User: The target is a bacterial putative Se/S carrier protein-like domain-containing protein.

Target sequence: MNQGVVLFHTTTSALRAEKILQKIGLTVKLIPTPRELSSDCGIALRFQLTDREAVEKGLTEAGVDAEIHIMNSAG

Starting antibody Fv, numbered sequentially along each chain: VH: EVKLEESGGGLVQPGGSMKLSCAASGFTFSDYAMNWVRQSPEKGLEWVAEIDNFGDKPAIYYAESVKERFTILRDDSKSSVYLQMNSLRAEDTGIYYCSRELWGSSPGSYFYFDVWGAGTTVTVSS VL: DIQMTQSPTSLSASVGETVTITCRTSENIDNKLTWYQQKQGKSPQVLVYNTNNLEDGVPSRFSGSGSGTQYSLKINSLQPEDFGTYYCQHLRYVPWTFGGGTKLEIK

A model of the two together, with the target as the first chain:
Amino acid sequence: MNQGVVLFHTTTSALRAEKILQKIGLTVKLIPTPRELSSDCGIALRFQLTDREAVEKGLTEAGVDAEIHIMNSAG
Amino acid sequence: EVKLEESGGGLVQPGGSMKLSCAASGFTFSDYAMNWVRQSPEKGLEWVAEIDNFGDKPAIYYAESVKERFTILRDDSKSSVYLQMNSLRAEDTGIYYCSRELWGSSPGSYFYFDVWGAGTTVTVSS
Amino acid sequence: DIQMTQSPTSLSASVGETVTITCRTSENIDNKLTWYQQKQGKSPQVLVYNTNNLEDGVPSRFSGSGSGTQYSLKINSLQPEDFGTYYCQHLRYVPWTFGGGTKLEIK
């Protein structure tokens, strides 16, 4: 599975990101922050790597401060 | 208790401008995204614009038919959402409703427009 | 944009009958469909959200169903207060388009 994860500084940012990305038609899911990653909150957002450019654009246009990581698909 | 009251409609000439207001009461306005929806006999219900509830930089969406002519605004201190309408056309004639967007999270995230105002009528005519 | 096609456009029925209104979408909307009722001279009111969830206060004679591109609103045992116009709306992605409406009239 080729998936990415978005990390956030706050739970509010994670919830907002989910809403924004869903409203532009992307398949996303809030997940617990993967143990191999760290962030200021315990919630991350998983997305399909084929949507990476749209995710980056949507978050940037909405002013959401976030870090995007490519997940190892061994999991 | 939960109530939305639109105002500001009326008669306006093509090319003119008008600002609609929607005053909210009975709920914590800053917790909700807000939408404008209009209705005409020719087109039925038509979604117009949305503004989310993130006050720093709200996400804003417009129907293509109104993009660059209409501006949605909110003022959480007044529990109000506004629609500034410029370069009005005959096809903008209709009843304009504001609506509250309610989110739920089980199963999965979803939303819908749960509360609507009574509407305000806009007539664009020579 | 997702096109929403409601059928029938109008429907005549008697009190006590069961009717079904259909909403077809131009692409899969993942059950993100809401049904509204609008009585003459009033604003729309939500009946069913996310395909099959009844809004609080809506009588159980209303039910929603469907998936993918085809959705239905069923009204069992029609009552006098059920006559009016019914609209579907998808909420998959902007714009949030509505169906053209179904006018339910007393026979």
């Amino acid at each position: 599975m080729n998936q990415g994860v978005v990390l956030f500084h706050t739970t509010t940012s994670a919830l907002r990101a989910e809403k924004i990305l869903q409203k532009i038609g992307l398949t996303v899911k809030l997940i617990p922050t993967p143990r191999e990653l760290s962030s200021d909150c315990g919630i991350a957002l998983r997305f399909q790597l084929t949507d990476r450019e749209a995710v980056e654009k949507g978050l940037t246009e909405a002013g959401v401060d976030a870090e995007i990581h490519i997940m190892n698909s061994a999991g | 208790e939960v109530k939305l009251e639109e105002s500001g409609g009326g008669l306006v000439q093509p090319g003119g401008s008008m600002k609609l207001s929607c005053a909210a009461s009975g709920f914590t306005f800053s917790d909700y995204a807000m939408n404008w929806v209009r209705q005409s006999p020719e087109k039925g219900l038509e979604w117009v614009a949305e503004i989310d509830n993130f006050g720093d930089k709200p996400a804003i969406y417009y129907a293509e038919s109104v993009k660059e002519r209409f501006t949605i605004l909110r003022d959480d201190s007044k529990s109000s959402v506004y629609l500034q309408m410029n370069s009005l056309r005959a096809e903008d004639t209709g009843i304009y409703y504001c609506s509250r967007e309610l989110w739920g999270s089980s199963p999965g995230s979803y939303f819908y427009f749960d509360v609507w105002g009574a509407g305000t009528t806009v007539t664009v005519s020579s | 944009d997702i096109q929403m096609t409601q059928s029938p456009t109008s429907l005549s029925a008697s009190v006590g009958e069961t009717v079904t209104i259909t909403c077809r979408t131009s692409e899969n909307i993942d059950n993100k469909l809401t049904w509204y009722q609008q009585k003459q001279g009033k604003s729309p009111q939500v009946l069913v959200y996310n395909t099959n969830n009844l809004e609080d206060g809506v009588p159980s004679r209303f039910s929603g169903s469907g998936s993918g591109t085809q959705y239905s609103l069923k009204i069992n045992s029609l009552q006098p207060e059920d006559f009016g116009t019914y609209y579907c709306q998808h909420l998959r992605y902007v714009p949030w388009t509505f169906g053209g409406g179904t006018k339910l009239e007393i026979k």

Model: Every structure and binding outcome here is a prediction, and nothing has been measured.

User: VH Asp52 forms a salt bridge with target Arg16, and VL Tyr93 rests on target Ile24 and Gly25. What does VH D52K + VL Y93W do?

Model: It is predicted to be very harmful, and no reliable binding pose emerges. Lysine probably repels Arg16, though the bulkier tryptophan could also contribute.

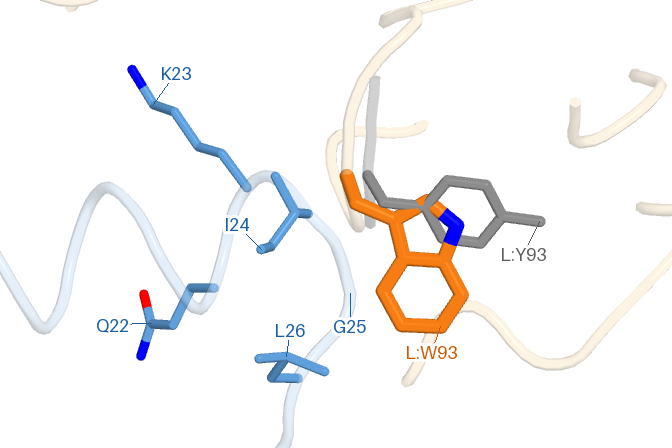
VL Y93W, overlaid on the earlier pose near target Gln22 to Leu26, with the old side chain gray, the new orange and the target blue. Each close-up shows one of several predicted models, with close polar atoms joined by dashes; the discussion ignores those that don't recur across predictions.

User: And VH E101W + VL Y93W? Glu101 pairs with target Lys23.

Model: Predicted binding diminishes sharply, again without a trustworthy pose. Removing a charge partner of Lys23 is a plausible cause, but both mutants share Trp93, so the effects cannot be separated.

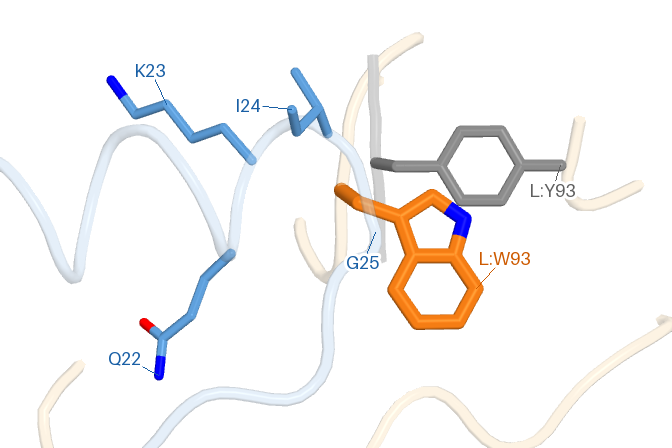
VL Y93W beside target Gln22 to Gly25.

User: VH Glu50 also salt-bridges target Lys23, and both it and VH Phe111 lie against that lysine. What about VH E50D + F111Y?

Model: This is predicted to be harmless, with no gain, so the baseline stays. The shorter Asp50 keeps the salt bridge without the packing, and Tyr111 still covers Lys23. Preserving the charge and the ring seems sufficient.

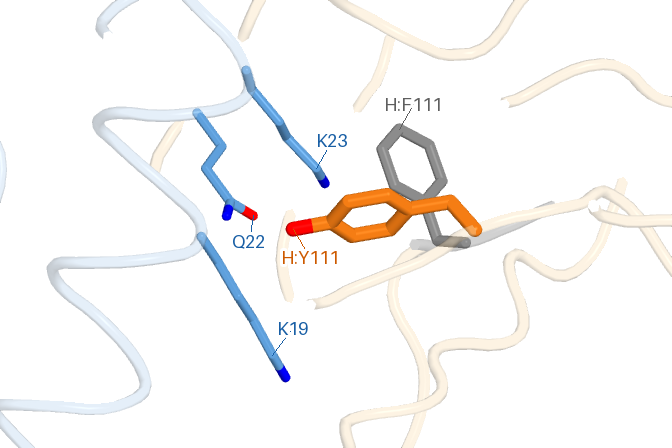
VH F111Y with target Lys19, Gln22 and Lys23.

User: What of VH E101G + VL R92S? Glu101 has its bridge to target Lys23, while Arg92 grazes target Gln22 and Gly25.

Model: The prediction is that it is very harmful. Gly101 makes no lasting contact, Ser92 only brushes Gln22, and VH Ser109 loses its hydrogen bond to target Glu18. Since Arg92 touched so little, the missing acid is the likelier cause.

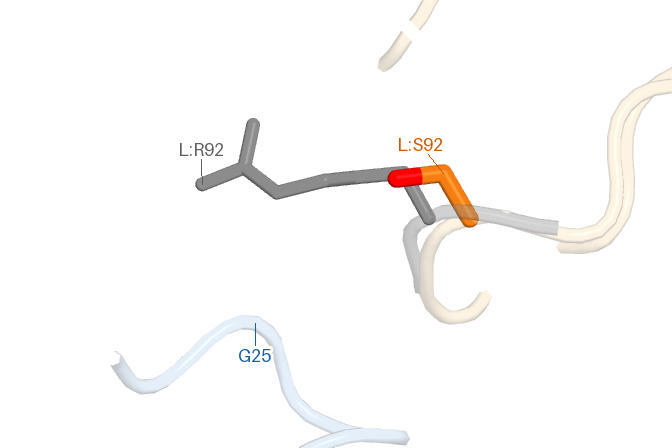
VL R92S near target Gly25.

User: VH Phe54 leans on target Arg16, and VH Ser109 hydrogen-bonds to target Glu18. How does VH F54D + S109N fare?

Model: It is predicted to boost binding and becomes the baseline. Asp54 still lies against Arg16 and forms salt bridges with it and target Lys19, while VH Asp52 switches from Arg16 to Lys23. Asn109 packs against target Gln22 and hydrogen-bonds to it, including through backbone. An acid suits this basic patch and an amide suits glutamine, so either edit could be responsible.

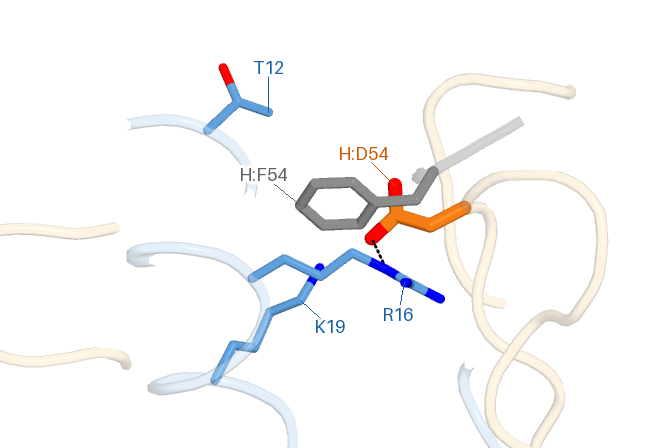
VH F54D with target Thr12, Arg16 and Lys19.

User: What about VH P58Q + N109Q? Pro58 skims target Arg16, and Asn109 holds target Gln22.

Model: The pair is predicted to be harmful. Gln58 has no consistent contact. Gln109 touches Gln22 but hydrogen-bonds to target Glu18 instead, and Asp52 replaces Asp54 as the partner of target Lys19. The longer amide may fit Gln22 less well, or losing proline may loosen CDR-H2.

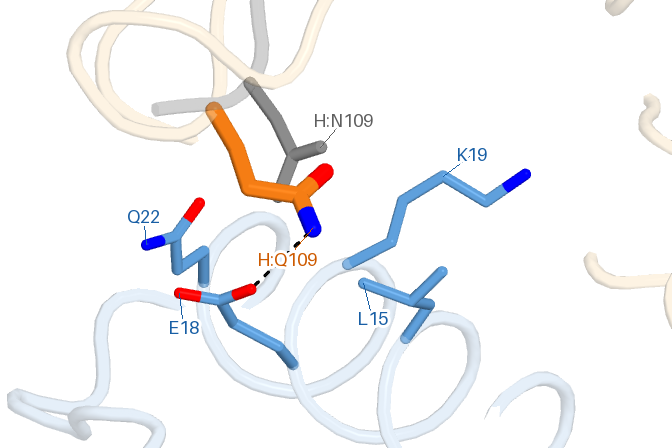
VH N109Q with target Leu15, Glu18, Lys19 and Gln22.

User: In the baseline, VL Arg92 brushes target Gln22 and VL Tyr93 sits on target Gly25. What does VL R92H + Y93L give?

Model: It is predicted to diminish binding greatly. His92 makes only glancing contacts, and Leu93 still meets Gly25. However, VH Tyr61 lets go of target Lys23 and Ile24, and Asp54 loses its bridge to Lys19. The CDR-L3 edits may shift how the whole Fv sits.

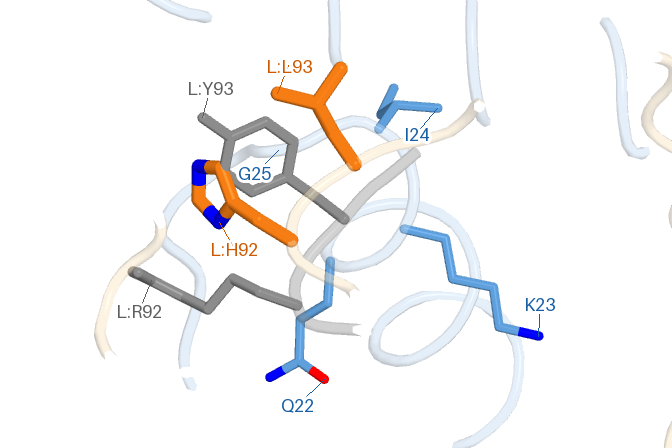
VL R92H + Y93L beside target Gln22 to Gly25.

User: And VH N109S + VL Y93L, changing the residues on target Gln22 and Gly25?

Model: Predicted binding diminishes. Ser109 trades the Gln22 bonds for one to Glu18. Leu93 reaches Ile24 and Gly25, and Arg92 bonds to the Gly25 backbone, but VH Tyr61 loses Ile24. Either edit may cost something; leucine might cover a glycine less well than a flat ring does.

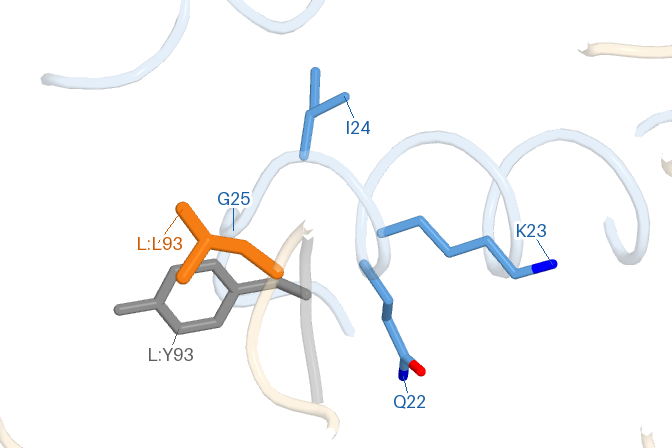
VL Y93L beside target Gln22 to Gly25.

User: VH Asn53 just grazes target Lys19, as VL Arg92 does target Gln22. What about VH N53G + VL R92H?

Model: This mutant is predicted to be helpful, and both edits join the baseline. Gly53 makes no persistent contact and His92 only brushes Gln22, so contacts do not explain the gain. His92's presence here does cast more suspicion on Leu93 in their earlier pairing.

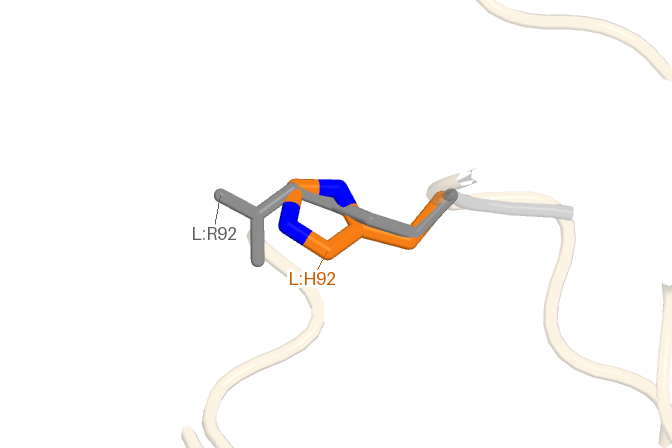
VL R92H, with no target residue close enough to draw.

User: VH Lys57 makes a backbone hydrogen bond to target Arg16, bonds to the backbone of target Thr60, and lies along target Ala62 and Gly63. VL Tyr93 still covers Gly25. What does VH K57A + VL Y93S do?

Model: It is predicted to be highly harmful. Ala57 keeps only the Arg16 bond, and Ser93 hardly reaches target Lys23 to Gly25. Both edits shrink a side chain, so lost packing at either site could explain it.

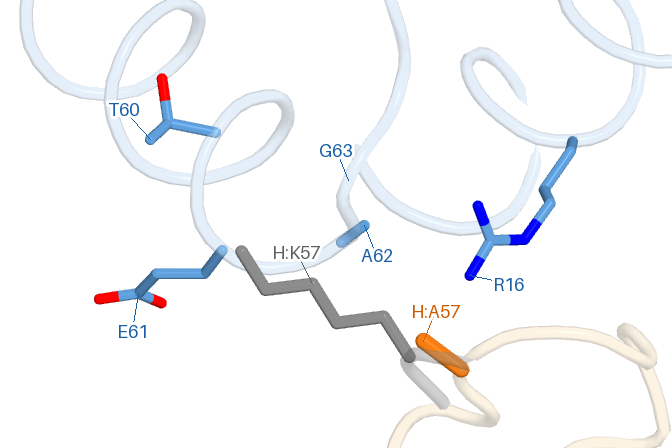
VH K57A with target Arg16 and Thr60 to Gly63.

User: VH Phe111 presses on target Lys19 and Lys23, and VL Lys32 skims target Gln22. How about VH F111S + VL K32E?

Model: Binding is predicted to diminish steeply, with no dependable pose. Serine cannot cover the lysines' hydrocarbon stems as a ring can, which is the likelier cause, though the charge reversal may contribute.

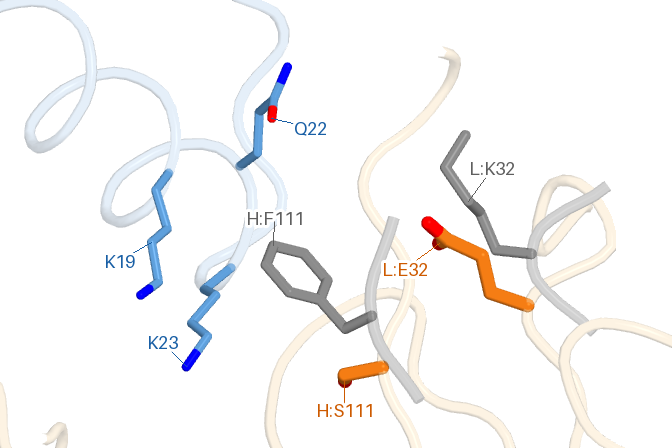
VH F111S + VL K32E with target Lys19, Gln22 and Lys23.

User: In the current baseline, Asp54 only packs against target Arg16, and Lys57 spans Arg16 and the Thr60 region. What about VH D54F + K57S?

Model: It is predicted to be harmless, leaving the baseline unchanged. Phe54 rests on Arg16, and Ser57 keeps just the backbone bond to it. Neither the acid nor the long lysine seems essential, which points toward Ser93 as the trouble in K57A + Y93S.

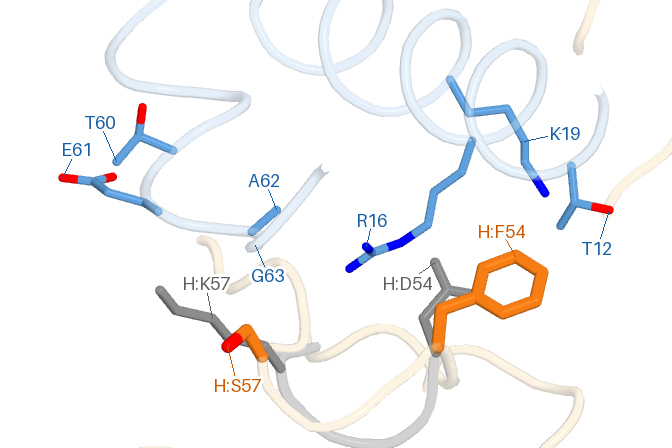
VH D54F + K57S with target Thr12, Arg16, Lys19 and Thr60 to Gly63.

User: And VH D54N + VL Y93S, at the contacts with target Arg16 and Gly25?

Model: That combination is predicted to be very harmful. Asn54 scarcely meets Arg16, and Ser93 touches Ile24 rather than Gly25. VH Tyr61 loses Ile24, and Asn109 loses a bond to Glu18 that it makes in this baseline. The missing ring is again suspect, although weaker contact with Arg16 may matter too.

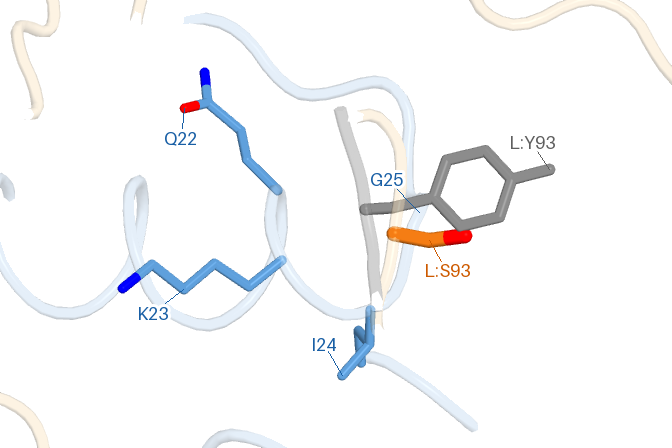
VL Y93S beside target Gln22 to Gly25.

User: Asp54 lies against target Arg16, which Pro58 only grazes. What does VH D54Y + P58D bring?

Model: Predicted binding is essentially unchanged, and the baseline stands. Tyr54 packs against Arg16, Asp58 brushes target Arg16, Glu61 and Ala62, and Lys57 loses its Thr60 bond. A ring seems to serve beside arginine about as well as an acid. Proline also looks dispensable, making Gln109 the likelier problem in P58Q + N109Q.

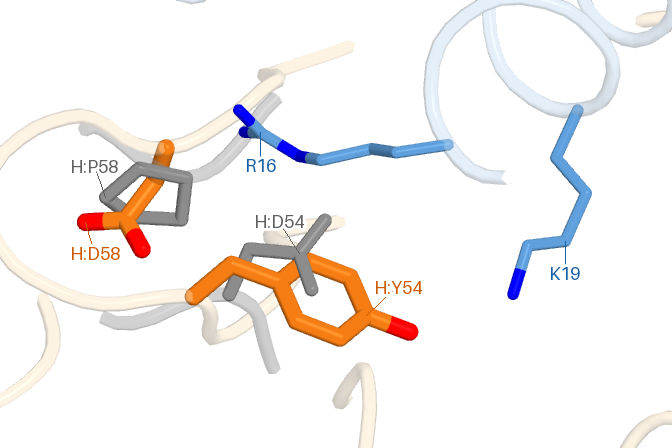
VH D54Y + P58D with target Arg16 and Lys19.

User: What about VL K32N + Y93D? Lys32 lightly touches target Gln22, and Tyr93 covers target Gly25.

Model: A large drop in binding is predicted. Asn32 has no stable contact, while Asp93 stays on Gly25. A small charged group probably replaces the ring poorly, though losing Lys32 cannot be excluded as a cause.

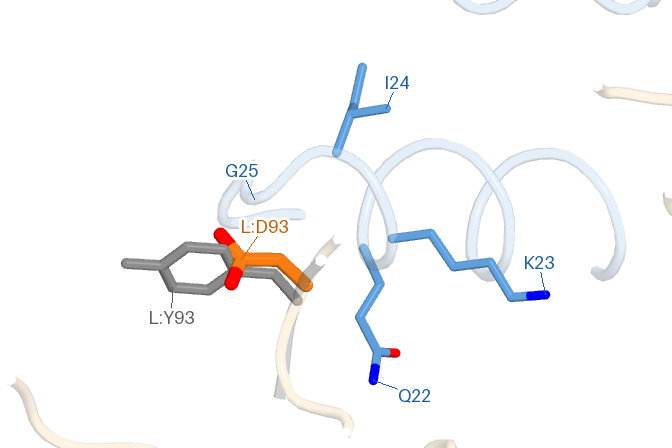
VL Y93D beside target Gln22 to Gly25.

User: Which design comes out best, and what does this target want?

Model: The best carries VH N53G + F54D + S109N and VL R92H. It is predicted to bind better than the start, with moderate confidence in its interface.

Its sequence: VH: EVKLEESGGGLVQPGGSMKLSCAASGFTFSDYAMNWVRQSPEKGLEWVAEIDGDGDKPAIYYAESVKERFTILRDDSKSSVYLQMNSLRAEDTGIYYCSRELWGSSPGNYFYFDVWGAGTTVTVSS VL: DIQMTQSPTSLSASVGETVTITCRTSENIDNKLTWYQQKQGKSPQVLVYNTNNLEDGVPSRFSGSGSGTQYSLKINSLQPEDFGTYYCQHLHYVPWTFGGGTKLEIK

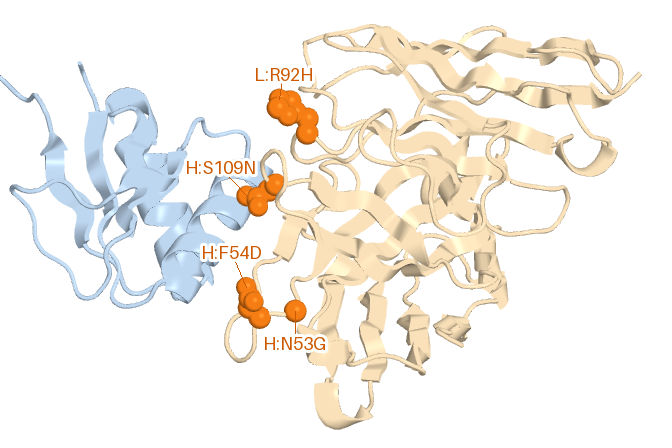
The final complex, with the target pale blue, the binder pale orange and side chains that differ from the start as orange spheres.

The predictions favor surrounding target Lys23, on its helix, with acids at VH 50 and 101 and rings at VH 61, VH 111 and VL 96, while VL Val94 pairs with its backbone. VH Trp103 and Phe111 cover target Lys19. Asparagine at VH 109 appears to suit target Gln22 better than serine or glutamine. Beside target Arg16, VH 54 accepts aspartate or an aromatic ring, and VH 57 keeps its backbone bond even with a short side chain.

They also favor keeping VL Tyr93 over target Gly25: every mutant replacing it fares worse, although each carries a second edit. With the same caveat, they argue against lysine at VH 52, removing the acid at VH 101, and losing the ring at VH 111.